The target was a Sel1 repeat family protein from Alphaproteobacteria.

Target sequence (residues cited without a prefix): MRNRFVVMLLTSAVALSASFAQAATRSNGPIEMAKVEDPASEMKCLEAFVNSEFDFAHSLCLSLAQQGMPDAQLVTGLMYALGEGTEQNSNLAKLWLKEAVRNGSLEAKEALVDLKLAD

Starting antibody Fv (heavy chain H: and light chain L:, each numbered sequentially): VH: EVQLVQSGAEVKKPGESLKISCKGSGYFFLHFYIGWVRQMPGKGLEWMGDIDPHNSQTTYSEKFKVQVTISADKSISTAYLQWSSLKASDTAMYYCARLRGFPRGPPNYVASYWGQGTLVTVSS VL: DIVMTQTPLSLSVTPGQPASISCRSSQSLLDSDGNTYLHWYLQKPGQSPQLLIYKVSNRFSGVPDRFSGSGSGTDFTLKISRVEAEDVGVYYCSQSLQYPPTFGQGTKVEIK

In silico complex, binder last:
Amino acid sequence: MRNRFVVMLLTSAVALSASFAQAATRSNGPIEMAKVEDPASEMKCLEAFVNSEFDFAHSLCLSLAQQGMPDAQLVTGLMYALGEGTEQNSNLAKLWLKEAVRNGSLEAKEALVDLKLAD
Amino acid sequence: EVQLVQSGAEVKKPGESLKISCKGSGYFFLHFYIGWVRQMPGKGLEWMGDIDPHNSQTTYSEKFKVQVTISADKSISTAYLQWSSLKASDTAMYYCARLRGFPRGPPNYVASYWGQGTLVTVSS
Amino acid sequence: DIVMTQTPLSLSVTPGQPASISCRSSQSLLDSDGNTYLHWYLQKPGQSPQLLIYKVSNRFSGVPDRFSGSGSGTDFTLKISRVEAEDVGVYYCSQSLQYPPTFGQGTKVEIK
């Protein structure tokens, strides 16, 4: 009983609504209390990246980037641009670098120019 | 905000040793090279050398290669320029600068942020 | 080493008027990656140098749009569309195609 017919429009976007609340940490609610504001976690992301620990760096930096940390967004964008710890993806690189710029990263703005991802 | 804060002015005699410092803050120190630039009184700018603070690899302009030593202490986010035996011709303003680039990219020898400078005066 | 030559060495400008500084390199600054490694710095009186423009025409963060760079190969120009009092100082071009980076001799810009 409970067989819902599925109006197959698209879209993974609908399946995202319940789980994304944990990744979208912009609210002032209980989710913000779980937000990583720990400078040590961000420093571990940045250090792992410079040490070429790409699988660890991608996992940690992406998590911090999704929480709005601009340096983690910069590194995550660079990892997608270069295919480090993840498959190369210019669209995701541009997305994360632009988000880092919006959050005040001057380095991300320069990276967009140097990687020819501006515009 | 990115800041490079240099040690204070020095007055020295020929033959003395000297180590001046450049402390970086407002960014992850290991992601960017630090360069050193000399400006002799009334003159232009001269690149002395640079360091990757992550692995301490240094590159020197040939003119300065045996004249100075560049080093870093990453535990305190600080780069150094040092002389074992100063000469009167070492009288100059010395700047540190953070090189432009992005983390793990090739070093771009473009100085995007500069320290306030350290005046070194060497006279008898 | 790549020699960088600036002209003029000194420039007096009436406020609000344009200024133009030329820089010539002893060899092409175009790299095989398609970028041209020519940069501009300003050193205001009593201050450290500051980056204005990198790779010919890209303004660094916070640099007003009255500053523009152009050129290719060995010949480059920095233009200030309307000089303001805060623009006084010494302007240096620099190359970073070959180590060591080298600088022009500087152009002193004054308000007349």

All structures and binding effects described here were computed rather than measured.

The first trial, H:R100E+L:Y54P, was predicted to diminish binding sharply. In the starting design, H:Arg100 in CDR-H3 formed salt bridges with the target's Glu110 and Asp114, while the framework residue L:Tyr54 grazed Glu110 and Val113. The variant could not be placed reliably on the target. A glutamate facing these carboxylates would probably be repelled, and proline could distort the light-chain backbone, but the two effects were not separated.

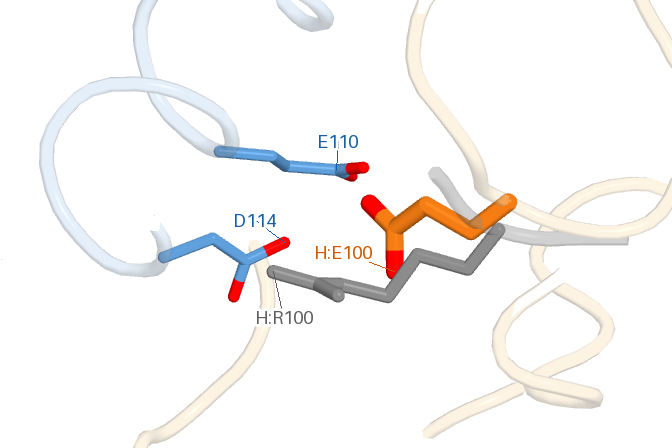
H:R100E overlaid on the starting complex near Glu110 and Asp114, with the old side chain gray, the new one orange and target residues blue. The close-ups each come from a single predicted structure, whose polar contacts are dashed; some don't hold up in repeat predictions, and the text doesn't count them.

H:F102K+L:K55N made the antibody far less likely to bind, by the model. H:Phe102 in CDR-H3 had rested against Leu78, Ala111, Asp114 and Leu115, and L:Lys55 in CDR-L2 had paired with Asp114. No dependable structure emerged for the variant. Placing a charge on a largely nonpolar patch and removing a salt bridge could each have contributed.

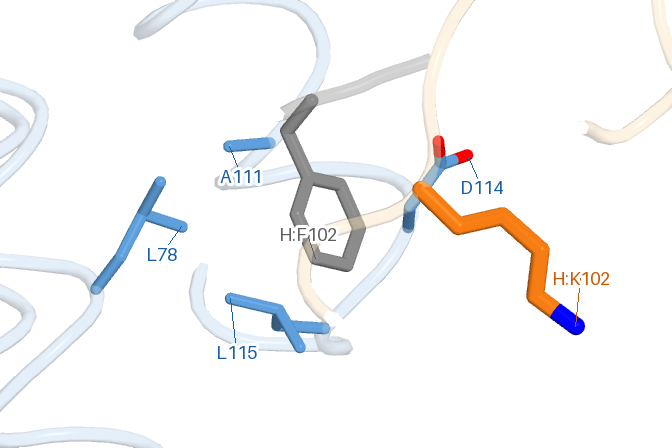
H:F102K overlaid on the starting complex, with target Leu78, Ala111, Asp114 and Leu115.

A large drop in predicted binding followed H:H54K. The CDR-H2 histidine had lain against Val50 and hydrogen-bonded to Asn51, whereas the lysine variant had no well-defined position on the target. A compact ring may supply both packing and a polar contact here in a way that a long, flexible cation cannot.

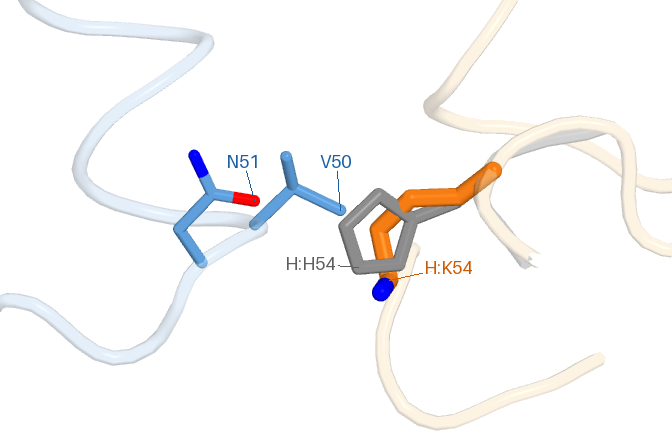
H:H54K overlaid on the starting complex beside target Val50 and Asn51.

H:H31M, in CDR-H1, was predicted to boost binding. Histidine had contacted Leu46 and Val50 and hydrogen-bonded to the Leu46 backbone; methionine instead reached Leu74 as the antibody shifted. H:Phe28 gained Val50, and H:Arg100 and H:Arg104 formed hydrogen bonds to the backbones of Glu110 and Phe49, respectively, although H:Pro103 left Leu74 and Leu78. A nonpolar side chain plausibly suited this hydrophobic helical surface better. The variant became the parent, the design on which further substitutions were made and against which they were judged.

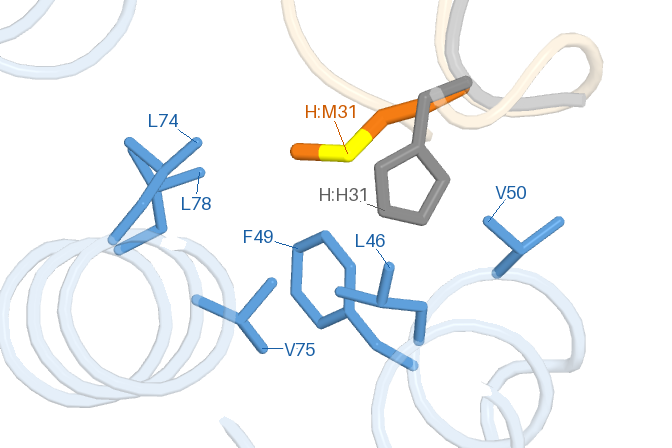
H:H31M among target Leu46, Phe49, Val50, Leu74, Val75 and Leu78.

With L:N35K in CDR-L1, the model rated binding much less likely. Asparagine had made marginal contact with Val113, Asp114 and Lys116, and lysine retained only a glancing approach to Asp114. H:Arg100 also lost its hydrogen bond to the Glu110 backbone, and L:Tyr54 lost Val113. The lysine thus gained no firm interaction to offset these losses, though the contacts did not fully explain so large an effect.

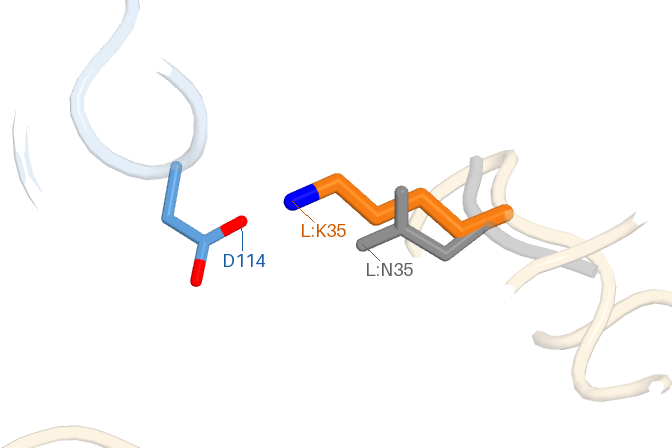
L:N35K near target Asp114, with the parent superimposed on the variant complex.

H:F102Y was expected to diminish binding. Tyrosine kept the phenylalanine's contacts with Leu78 and Ala111 and added Glu110 and Asp114. The antibody moved, bringing H:Pro103 onto Leu78 and giving H:His54 a hydrogen bond to the Val50 backbone, but breaking the bond from H:Arg100 to the Glu110 backbone and separating L:Tyr54 from Val113. Accommodating the hydroxyl may have cost more than the new contacts returned.

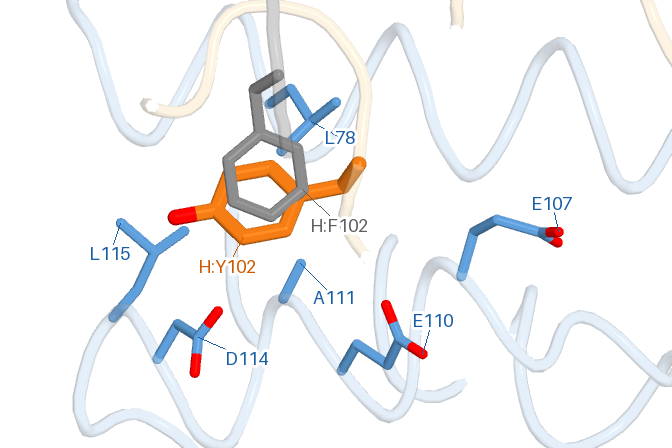
H:F102Y with target Leu78, Glu110, Ala111 and Asp114, the parent superimposed on the variant complex.

L:N35R left predicted binding essentially unchanged, and the parent was retained. Where asparagine had only skimmed the surface, arginine hydrogen-bonded to the Asp114 backbone and lay against Lys116, bringing like charges together. In the shifted complex, H:Phe102 gained Glu107 and L:Tyr54 lost Val113. The added interactions may have balanced the repulsion. Since arginine was tolerated, positive charge alone could not account for the earlier lysine result.

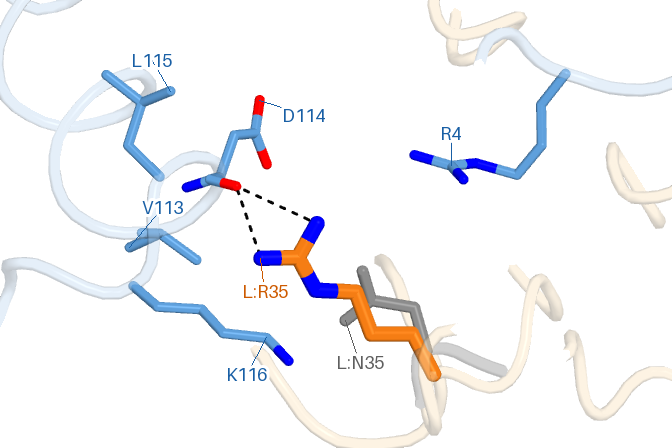
L:N35R near target Val113, Asp114 and Lys116, with the parent superimposed on the variant complex.

The double substitution H:R100G+H:R104I was predicted to diminish binding severely. In the parent, H:Arg100 bridged Glu110 and Asp114, while H:Arg104, in the same loop, paired with Glu84, contacted Phe54 and hydrogen-bonded to Ser52 and the Phe49 backbone. The model found no reliable arrangement for the variant. Neither replacement could reproduce those polar interactions, so CDR-H3 probably lost its hold on both acidic sites.

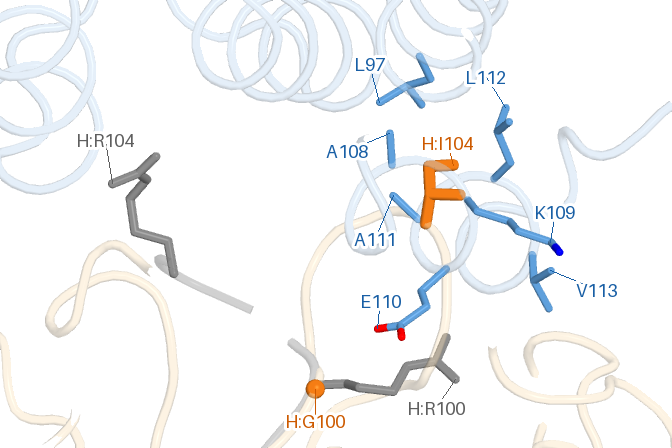
H:R100G+H:R104I overlaid on the parent complex, with target Leu97 and Ala108 through Val113.

By the model, the H:R104W variant was less likely to bind. Tryptophan abandoned the arginine's site around Phe49, Ser52, Phe54 and Glu84 and settled against Leu78, Glu107, Glu110, Ala111, Asp114 and Leu115, with a hydrogen bond to Asp114. The antibody was repositioned, and H:Phe102 lost Leu78. Broad contact elsewhere apparently did not replace the arginine's specific polar network.

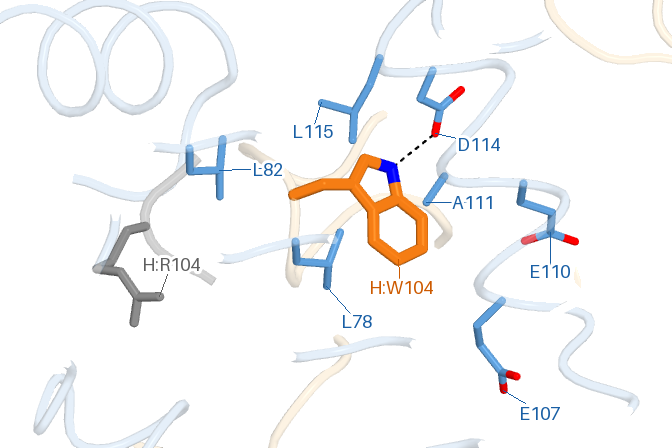
H:R104W among target Leu78, Glu107, Glu110, Ala111, Asp114 and Leu115, with the parent superimposed.

H:R100T diminished predicted binding. Threonine made no lasting contact with the target, forfeiting the salt bridges to Glu110 and Asp114 and the hydrogen bond to the Glu110 backbone. As the complex rearranged, H:Arg104 reached Val50 and L:Leu97 formed a main-chain hydrogen bond with Met1. This single substitution suggested that the arginine's reach and charge mattered in their own right.

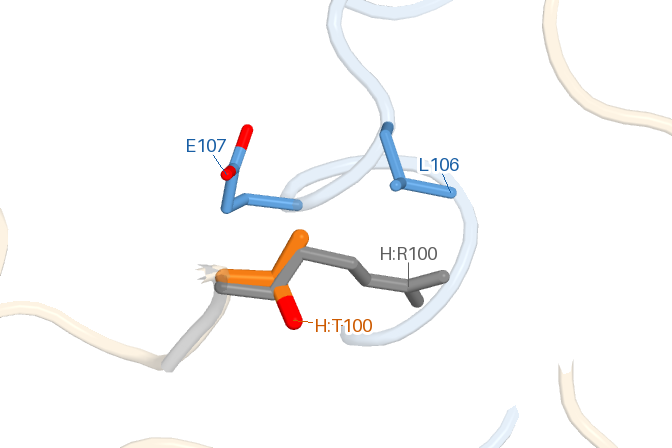
H:R100T near target Leu106 and Glu107, with the parent superimposed on the variant complex.

L:D33E+L:N35D made binding more likely, by the model. Both CDR-L1 positions had previously met the target only lightly. Now L:Glu33 engaged Lys116 through a backbone hydrogen bond, L:Asp35 formed a salt bridge with the same lysine, and H:Tyr109 gained contact with Arg2. Charge complementarity with this target loop was a plausible explanation, although neither substitution was tested alone. Both were carried into the new parent.

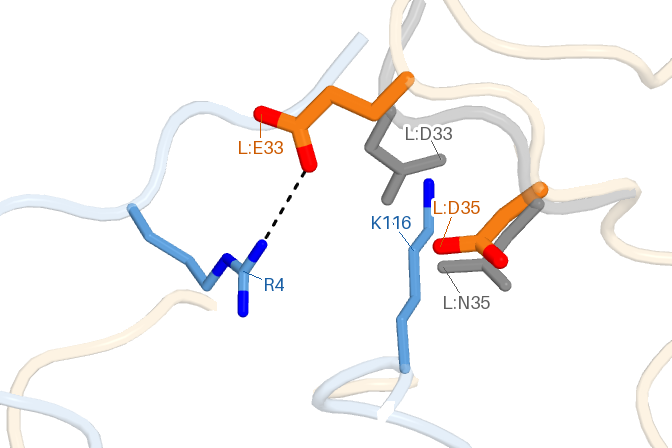
L:D33E+L:N35D with target Arg4 and Lys116, the previous parent superimposed on the variant complex.

H:L30F, in CDR-H1, was predicted to diminish binding greatly. Leucine had just brushed Val50, whereas phenylalanine pressed against Leu46, Glu47 and Val50. The antibody shifted, and H:Phe28 exchanged Glu47 and Val50 for Asp71. H:Met31 gained Leu46 and H:Phe102 gained Leu115, while H:Pro106 lost Arg2. The new ring may have competed for a surface that H:Phe28 already covered.

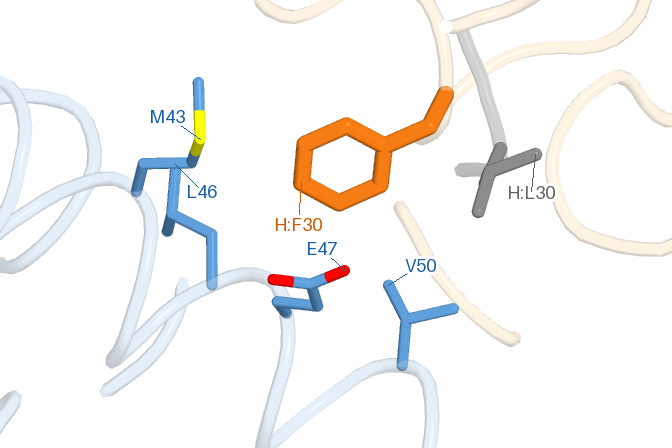
H:L30F beside target Met43, Leu46, Glu47 and Val50.

For H:G105I+L:N58D, the model predicted a boost in binding. The CDR-H3 glycine had no persistent target contact, but isoleucine reached Leu82 and Leu115. Position L:58 in CDR-L2 stayed at the fringe of Val113 with either side chain. L:Tyr54 gained packing and a hydrogen bond with Asp114, while H:Pro106 released Arg2 and Asn3 and H:Tyr109 released Arg2. Covering the leucines was the most evident explanation, but a contribution from the aspartate could not be excluded. This variant became the parent.

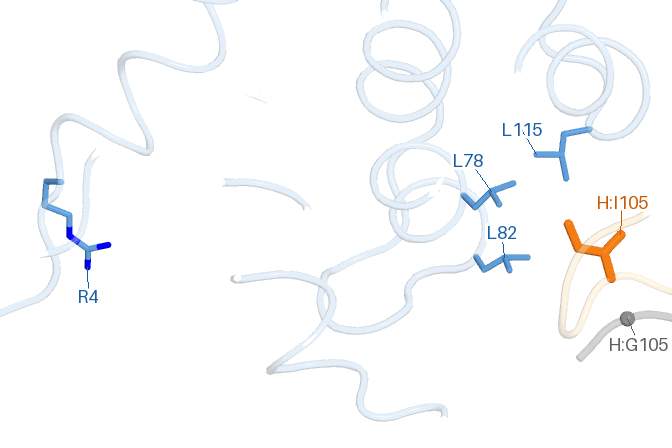
H:G105I with target Arg4, Leu78, Leu82 and Leu115.

H:R104I+L:S61W yielded a design that was less likely to bind, by the model. Isoleucine contacted Phe49, Phe54 and Leu82 but lacked the arginine's salt bridge to Glu84 and its hydrogen bonds to Ser52 and the Phe49 backbone. In CDR-L2, tryptophan met Leu106 just as serine had, and elsewhere H:Met31 gained Leu74 and Val75. Loss of the polar network was the likelier cause, in line with H:R104W, although the trial did not isolate it.

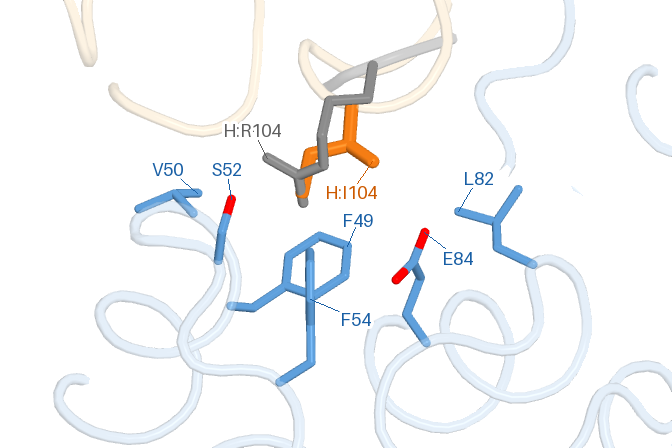
H:R104I among target Phe49, Val50, Ser52, Phe54, Leu82 and Glu84.

The H:M31F variant was about as likely to bind as the parent, by the model, and was not carried forward. Methionine in this parent lay against Phe49; phenylalanine extended that contact to Leu46, Val50, Val75 and Leu78, and H:Arg104 added a hydrogen bond to the Val50 backbone. The site appeared to accept either nonpolar side chain. The contacts did not explain why the wider coverage brought no advantage.

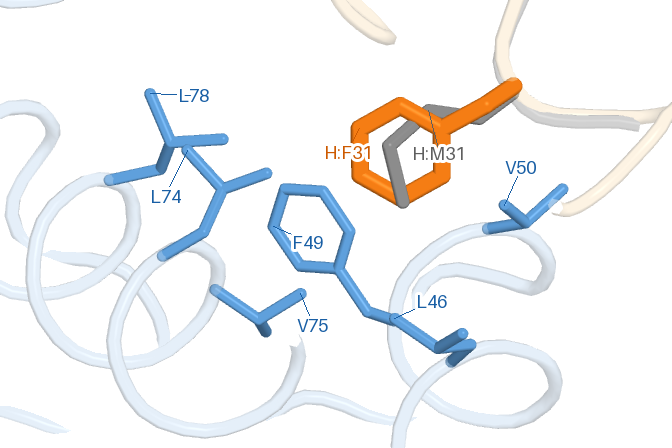
H:M31F among target Leu46, Phe49, Val50, Leu74, Val75 and Leu78.

Predicted binding fell steeply with H:R100K+H:R104G. Lysine formed salt bridges to Glu110 and Asp114, where the parent's H:Arg100 had touched the former and paired with the latter. Glycine, however, retained none of the interactions of H:Arg104. The antibody moved, separating L:Tyr54 from Asp114 and L:Ser61 from Leu106. These changes pointed toward the glycine, perhaps also through added loop flexibility, without establishing that lysine was harmless.

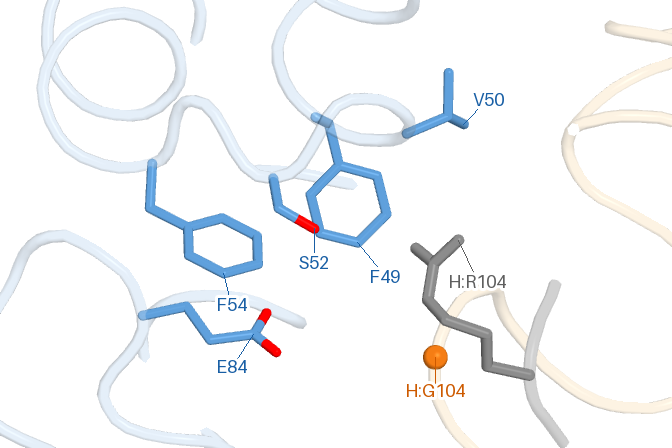
H:R104G with target Phe49, Val50, Ser52, Phe54 and Glu84.

H:R100H+H:F102W was predicted to diminish binding strongly. Histidine contacted Glu110 and Asp114 but replaced the salt bridge to Asp114 with a hydrogen bond. Tryptophan preserved the phenylalanine's contacts with Leu74, Leu78, Glu107 and Ala111, added Glu110 and also hydrogen-bonded to Asp114. In the shifted complex, L:Tyr54 lost its hold on that aspartate. Weaker charge pairing, crowding by the larger ring, or both may have been responsible.

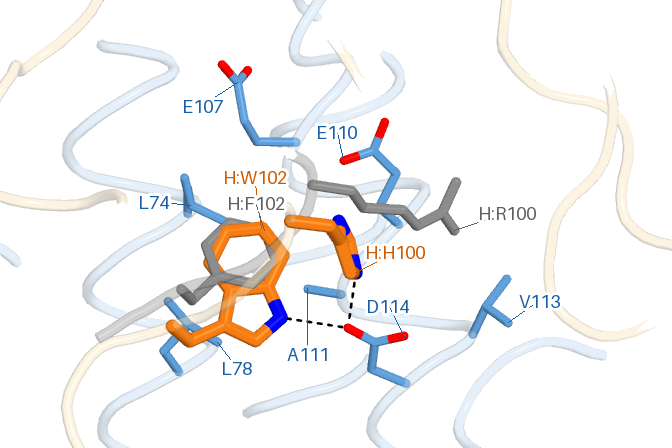
H:R100H+H:F102W among target Leu74, Leu78, Glu107, Glu110, Ala111 and Asp114.

The best design overall carried H:H31M+H:G105I+L:D33E+L:N35D+L:N58D. By the model, it was far more likely to bind than the starting antibody, and its interface was predicted with confidence.

Final sequence: VH: EVQLVQSGAEVKKPGESLKISCKGSGYFFLMFYIGWVRQMPGKGLEWMGDIDPHNSQTTYSEKFKVQVTISADKSISTAYLQWSSLKASDTAMYYCARLRGFPRIPPNYVASYWGQGTLVTVSS VL: DIVMTQTPLSLSVTPGQPASISCRSSQSLLDSEGDTYLHWYLQKPGQSPQLLIYKVSDRFSGVPDRFSGSGSGTDFTLKISRVEAEDVGVYYCSQSLQYPPTFGQGTKVEIK

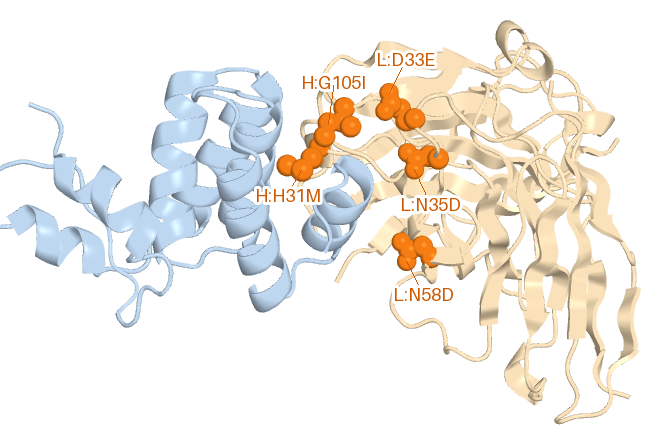
The whole final complex, with the target pale blue, the antibody pale orange and side chains that differ from the start shown as orange spheres.

Taken together, the predictions favored a CDR-H3 that combined long cationic side chains for the target's acidic residues with nonpolar ones for its hydrophobic helical surface. H:Arg100 paired with Asp114, and H:Arg104 engaged Glu84, Ser52 and the Phe49 backbone; every variant that replaced either fared worse. H:Arg98, which was never varied, paired with Glu107. Phenylalanine was preferred at H:102, over Leu74, Leu78 and Ala111, and the favored design placed isoleucine at H:105 against Leu82 and Leu115.

Around that loop, the predictions favored methionine or phenylalanine at H:31 near Phe49, an undisturbed H:Phe28 over Met43, Leu46, Glu47 and Val50, and histidine at H:54 beside Val50 and Asn51. On the light chain, they favored the acidic pair L:Glu33 and L:Asp35 at Lys116, with L:Tyr54 hydrogen-bonded to Asp114. They disfavored lysine at H:54 or L:35, phenylalanine at H:30, and variants with a larger or more polar residue at H:102. Added contact alone was a poor guide, since bulkier side chains often touched more of the target while displacing interactions already in place.